# Substitutions in a nanobody against a Bacillaceae group-specific protein

Target, the group-specific protein from Bacillaceae: MGRNKYEGSWIESNFIEIDWMLSKENLVELLKSVVNGTSQFTHQQICNWCDKHYTDETELDGEKLYDVLEDISTQWDLYLTNTYTLKELQHMDFSKVKLPIEWFERWVGELS

Starting nanobody (VHH), numbered sequentially rather than by an antibody scheme: QVQLQESGGGLVQPGSSLRLSCAASGFRFEIRFMHWVRQAPGKGPEWVSIITPDGDYTNYATSVKGRFSISRDNPSKTLYLQMNSLRPEDSAVYYCARETPGNYFKVDFNDSRYRGQGTQVTVSS

All structures and outcomes described here are computed predictions, not measurements.

## Step 1: F33Y and F105H

With F33Y in CDR1 and F105H in CDR3, predicted binding gets worse. Both substitutions make an aromatic side chain more polar, but neither this variant nor the starting design has a reliable pose, so contacts cannot explain the result. The starting design remains the parent.

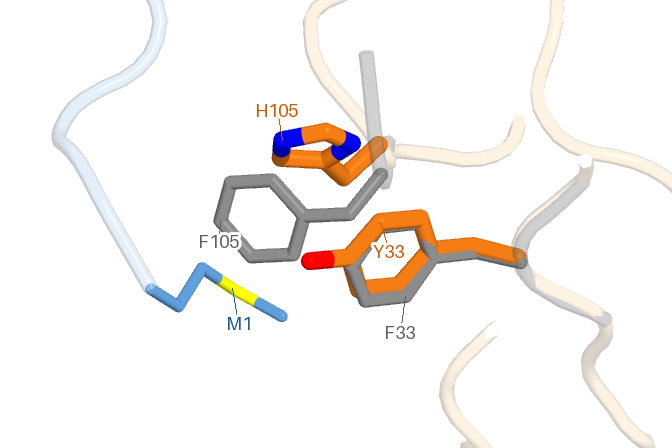
F33Y and F105H, with the old binder overlaid on the new pose, old side chains in gray, new ones in orange and target Met1 in blue. In every panel, a dashed line is a polar contact in that particular model; a bond that most other predictions lack is treated as absent in the text.

## Step 2: Y104L

With Y104L in CDR3, the binder is predicted to outperform the parent by a wide margin. A defined pose emerges, with Leu104 against target Asp77, Leu80, Thr81, Leu89 and Phe94. This largely nonpolar, helical patch probably accommodates leucine better than the bulkier, hydroxyl-bearing tyrosine. The variant becomes the parent.

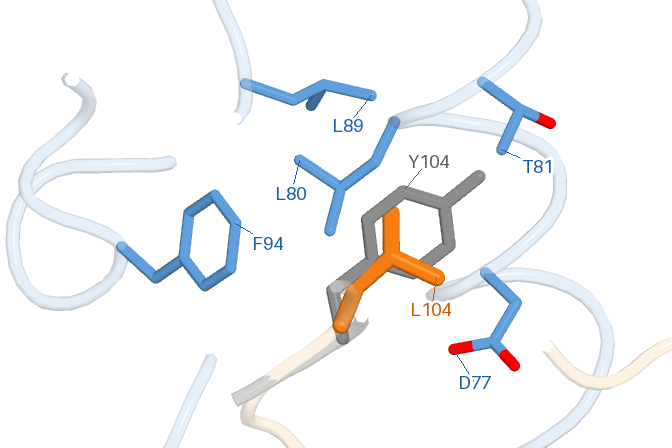
Y104L with target Asp77, Leu80, Thr81, Leu89 and Phe94.

## Step 3: L104S

The L104S variant is expected to bind less strongly than the parent. Serine trades the packing of leucine for a hydrogen bond to target Asp77, and binder Arg32 loses its bond to target Ser73. New packing by binder Phe105 and Lys106 apparently does not compensate, suggesting that this patch needs nonpolar contact. Leu104 stays.

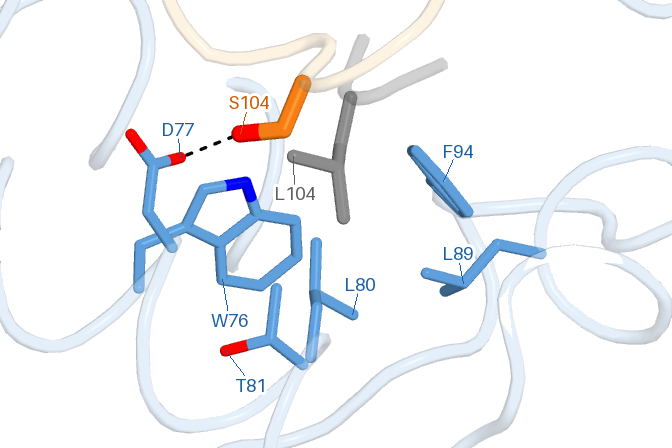
L104S with target Asp77, Leu80, Thr81, Leu89 and Phe94.

## Step 4: F27V

For F27V in CDR1, the prediction is far worse. Binder Phe27 has no persistent target contact in the parent, yet the smaller, β-branched valine leaves the pose uncertain. No direct contact accounts for this, and the substitution is dropped.

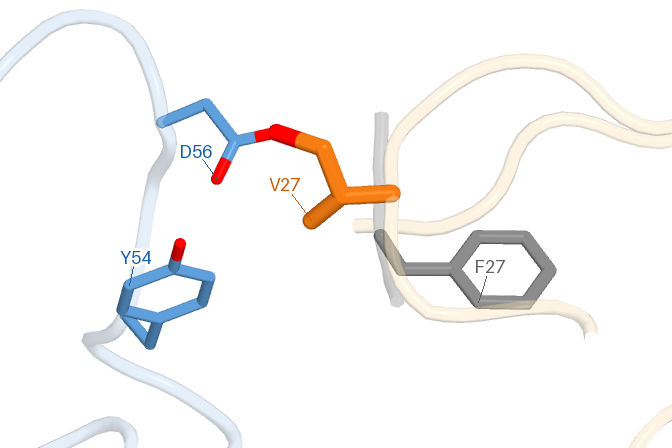
F27V with target Tyr54 and Asp56.

## Step 5: F33Y

F33Y, now tested alone, is estimated to diminish binding greatly. In the parent, Phe33 of CDR1 rests on target Thr81 and Leu86, whereas the variant has no dependable pose. The added hydroxyl may crowd this contact or be buried without a partner. Phe33 is retained.

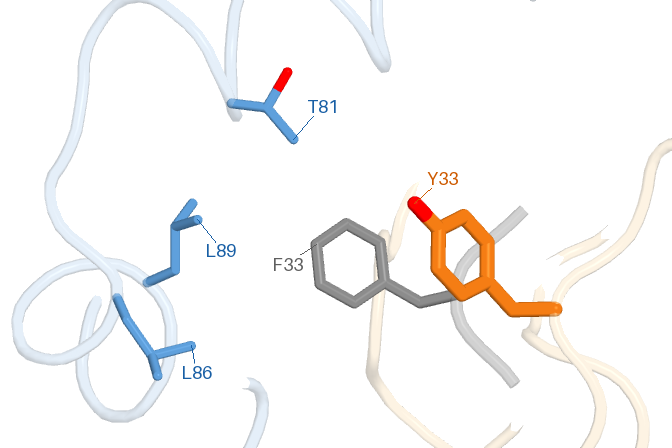
F33Y with target Thr81, Leu86 and Leu89.

## Step 6: F105P

F105P makes predicted binding much weaker. Phe105 of CDR3 lies against target Tyr6, Leu86 and Gln90. Proline removes the aromatic surface and constrains the backbone, either of which could explain why the complex is no longer well defined. The parent is unchanged.

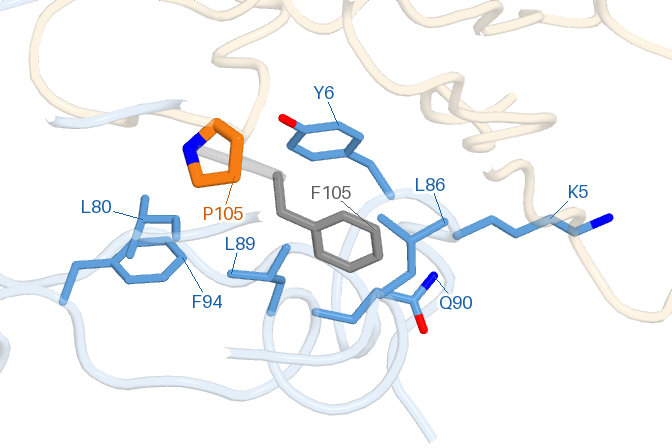
F105P with target residues including Tyr6, Leu86 and Gln90.

## Step 7: F105Y

When it comes to F105Y, modelled binding gets far worse. Tyrosine keeps the ring that meets target Tyr6, Leu86 and Gln90, but the pose still becomes unreliable. Together with the proline result, this suggests a close fit around an unsubstituted phenyl ring. Binder Phe105 stays.

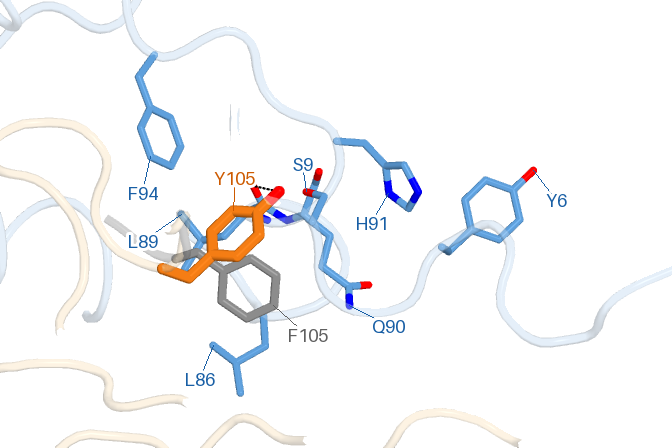
F105Y with target residues including Tyr6, Leu86, Leu89 and Gln90.

## Step 8: F27I

With F27I in place, the binder is predicted to fall far short of the parent. Isoleucine is larger than valine but likewise gives no settled pose. Because binder Phe27 lacks a steady target contact, an indirect effect on CDR1 shape is possible, though unproven. The variant is discarded.

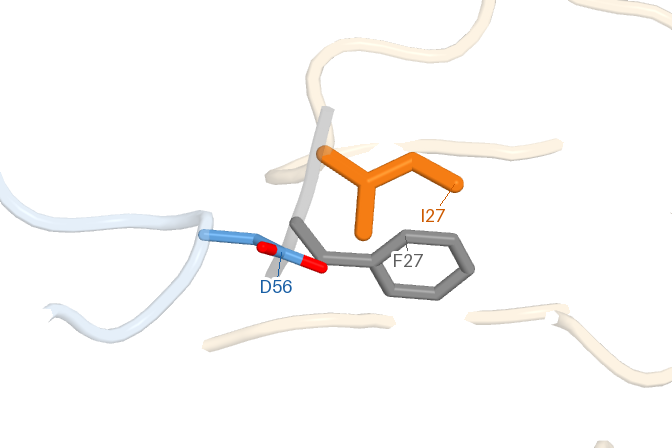
F27I with target Asp56.

## Step 9: F27L

The F27L variant is computed to bind much less strongly than the parent and is set aside. Leucine also unsettles the pose, so β-branching alone cannot explain the results at binder position 27. All three aliphatic replacements fare badly in this parent, for reasons the contacts do not reveal.

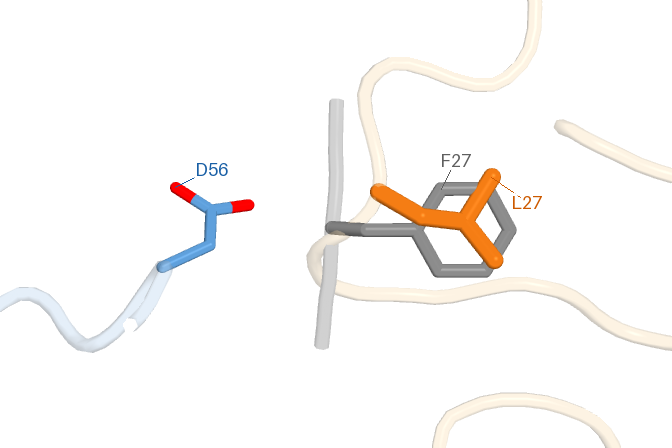
F27L with target Asp56.

## Step 10: R98I and G102L

For R98I with G102L, both in CDR3, the predicted outcome is far worse. In the parent, Arg98 forms a salt bridge with target Asp51, and the Gly102 backbone hydrogen-bonds to target Gln44 and Trp76. The variant cannot be placed with confidence. This step does not separate lost charge from added bulk, and the pair is not kept.

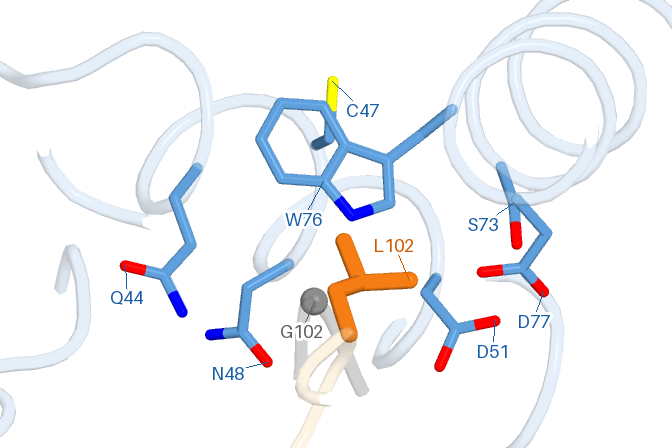
G102L in the double variant, with target residues including Gln44, Asn48, Asp51 and Trp76.

## Step 11: P101L and N103G

P101L and N103G together are estimated to diminish binding sharply. In the parent's CDR3, Pro101 sits against target Asn48 and Asp51, with a backbone hydrogen bond to the former, while binder Asn103 bonds to target Gln44. Both substitutions may loosen the loop, consistent with the loss of a defined pose, but neither is isolated. The parent stands.

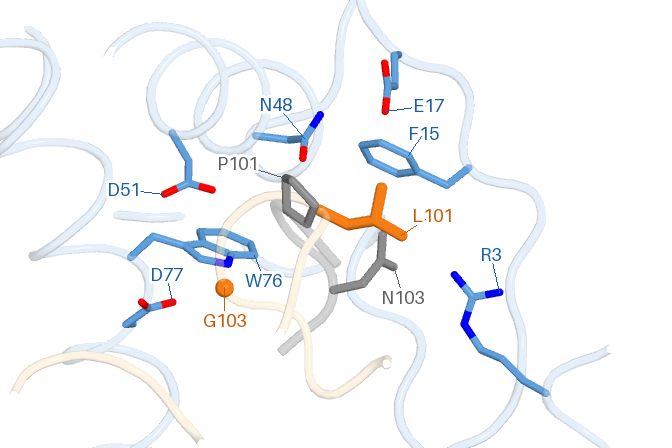
P101L and N103G with target residues including Phe15, Asn48, Asp51 and Trp76.

## Step 12: G102L

G102L alone makes predicted binding much stronger, and the variant becomes the parent. Binder Leu102 keeps the backbone hydrogen bond to target Gln44 and adds packing against Ile11, Phe15 and Asn48, probably filling space that glycine leaves empty. The backbone bond to target Trp76 passes to binder Pro101, which also gains contact with target Cys47 but loses its bond to Asn48. By inference, the loss in step 10 stems from R98I, alone or in combination.

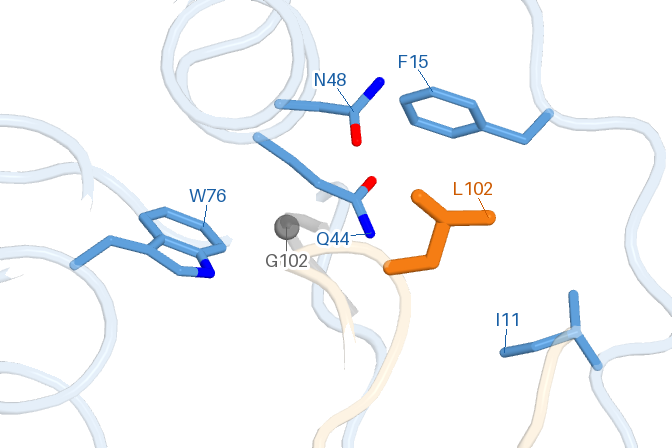
G102L with target Ile11, Phe15, Gln44, Asn48 and Trp76.

## Step 13: N103M

With N103M, predicted binding gets far worse. Binder Asn103, between the two new CDR3 leucines, now lies against target Phe94. Methionine might seem suited to that aromatic neighbor, yet no reliable pose results. The loop may depend on the shorter side chain or the backbone preferences of asparagine, which is retained.

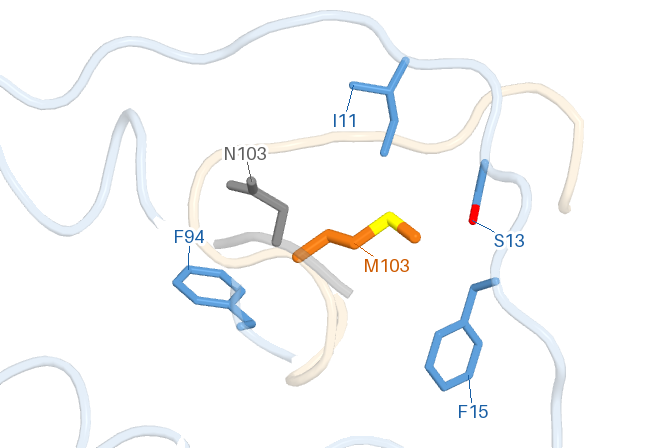
N103M with target Ile11, Ser13, Phe15 and Phe94.

## Step 14: T52I and E99S

With T52I in CDR2 and E99S in CDR3, the binder is predicted to outperform the parent. Ile52 keeps the contact with target Leu86 and offers it a more hydrophobic surface. Ser99 only grazes target Asp77, but removes the negative charge that Glu99 held near it. Either change could supply the gain, which comes although binder Phe33 and Phe105 lose contact with target Leu86, and binder Leu104 with target Leu89. Both are carried forward.

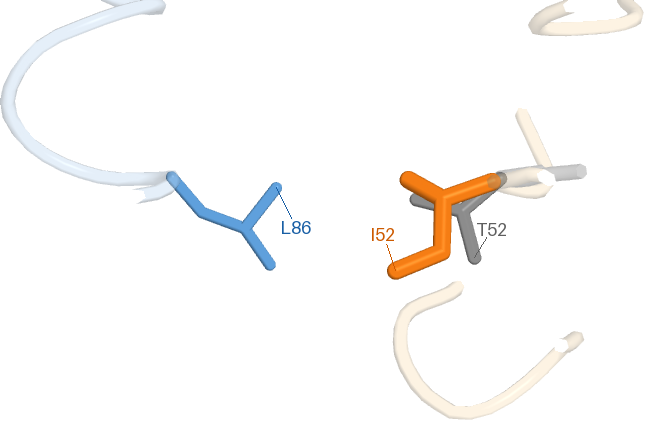
T52I with target Leu86.

## Step 15: F27N

The F27N variant is expected to bind about as strongly as the parent and is not adopted. Binder Phe27 now brushes target Tyr54, whereas Asn27 contacts and hydrogen-bonds to target Glu70. Elsewhere in CDR1, Phe33 regains target Leu86 and Ile31 loses target Asp77. An aromatic ring is thus dispensable here, although the changed parent prevents direct comparison with the aliphatic variants.

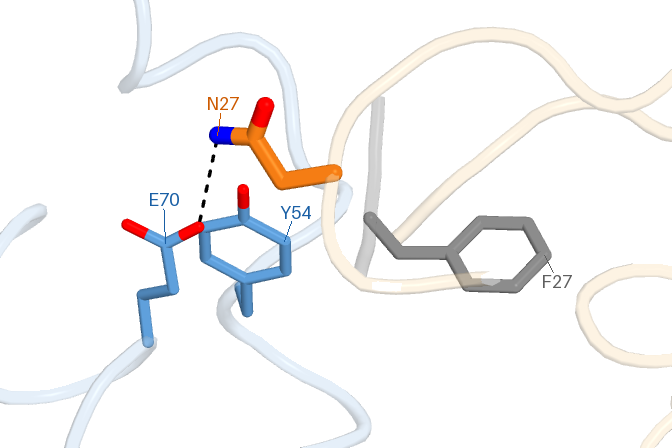
F27N with target Tyr54 and Glu70.

## Step 16: Y57S

For Y57S in CDR2, the prediction is worse. Binder Tyr57 packs against target Leu86 and hydrogen-bonds to Gln90. Serine instead engages target Tyr6 through packing and hydrogen bonds. These apparently do not replace a long aromatic side chain that reaches the helix with both ring and hydroxyl. Tyr57 stays.

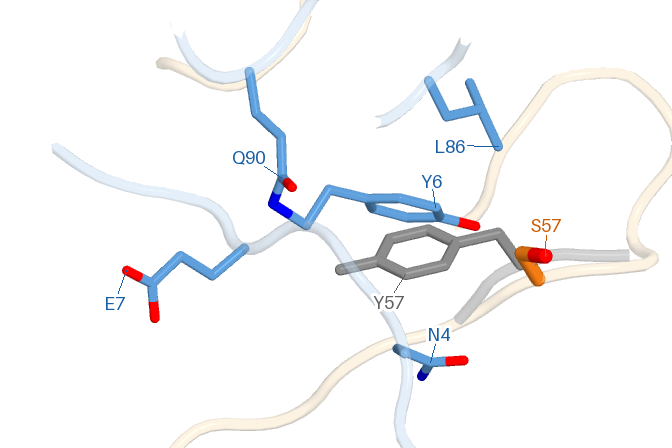
Y57S with target Asn4, Tyr6, Glu7, Leu86 and Gln90.

## Step 17: D108S

D108S in CDR3 is estimated to leave binding essentially unchanged. Packing against target Ile11 dwindles to a marginal touch, while binder Asn103 picks up that residue. Binder Pro45 gains a backbone hydrogen bond to target Trp10 as binder Trp47 loses contact with it. These and other shifts seem to cancel, and the parent is kept.

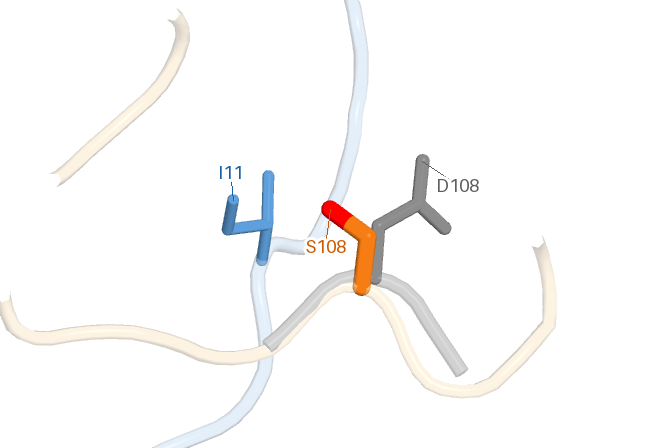
D108S with target Ile11.

## Step 18: T100M

T100M in CDR3 makes predicted binding weaker. Threonine only skims target Ile11 and Asp51, and methionine is similarly peripheral to Asn48 and Lys52. Binder Asp111 even gains a salt bridge with target Lys52, so the contacts do not explain the decline. Thr100 is retained.

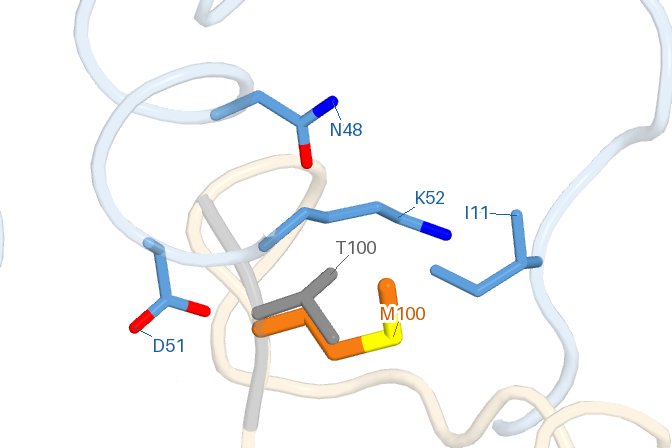
T100M with target Ile11, Asn48, Asp51 and Lys52.

## Step 19: N59D

When it comes to N59D in CDR2, modelled binding stays about where it was. Binder Asn59 has no consistent partner, whereas Asp59 rests on target Tyr6 and hydrogen-bonds to its backbone. Binder Phe33, Ile50 and Phe105 also gain packing. The cost of desolvating a carboxylate may offset these additions, and the substitution is not kept.

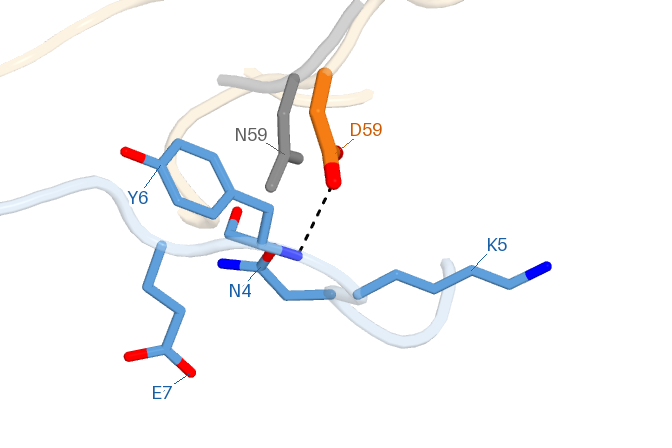
N59D with target Asn4, Lys5, Tyr6 and Glu7.

## Final design: T52I, E99S, G102L and Y104L

The best design is the one from step 14. It has a confidently modelled interface and is predicted to bind far better than the starting nanobody.

Final sequence: QVQLQESGGGLVQPGSSLRLSCAASGFRFEIRFMHWVRQAPGKGPEWVSIIIPDGDYTNYATSVKGRFSISRDNPSKTLYLQMNSLRPEDSAVYYCARSTPLNLFKVDFNDSRYRGQGTQVTVSS

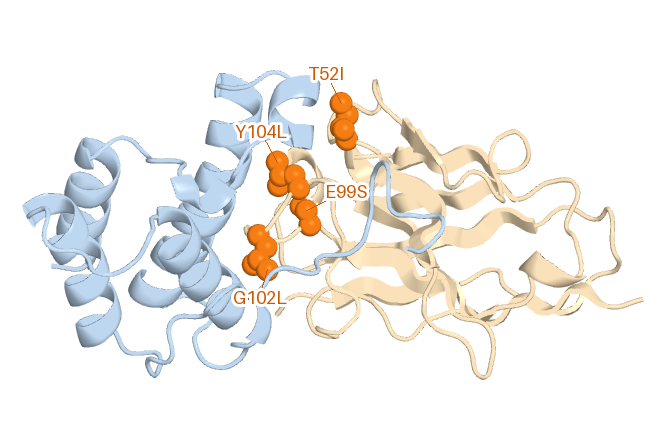
The final complex, with the target in pale blue, the binder in pale orange and the T52I, E99S, G102L and Y104L side chains as orange spheres.

## What the predictions favor

CDR3 carries much of the interface. The clearest preferences are for leucine at binder position 102, against target Ile11 and Phe15, and at 104, against target Leu80 and Phe94. The predictions also favor keeping binder Phe33 on target Thr81, binder Phe105 on target Leu89 and Gln90, and binder Tyr57 on target Leu86 and Gln90.

Paired substitutions give less direct support to binder Arg98 opposite target Asp51, proline at 101, a hydrophobic side chain at 52 and a small neutral one at 99, near acidic target Asp77. Though untested, the salt bridge from binder Arg32 to Asp77 and the packing of binder Val37, Pro45, Trp47, Val107 and Phe109 around target Trp10 are also part of the modelled interface.

The predictions disfavor tyrosine at binder positions 33, 104 and 105, serine at 57 and 104, proline at 105, methionine at 100 and 103 and, in the parent tested, aliphatic residues at 27. New hydrogen bonds from positions 27 and 59 bring no clear gain; the large predicted improvements come from well-fitted nonpolar side chains in CDR3.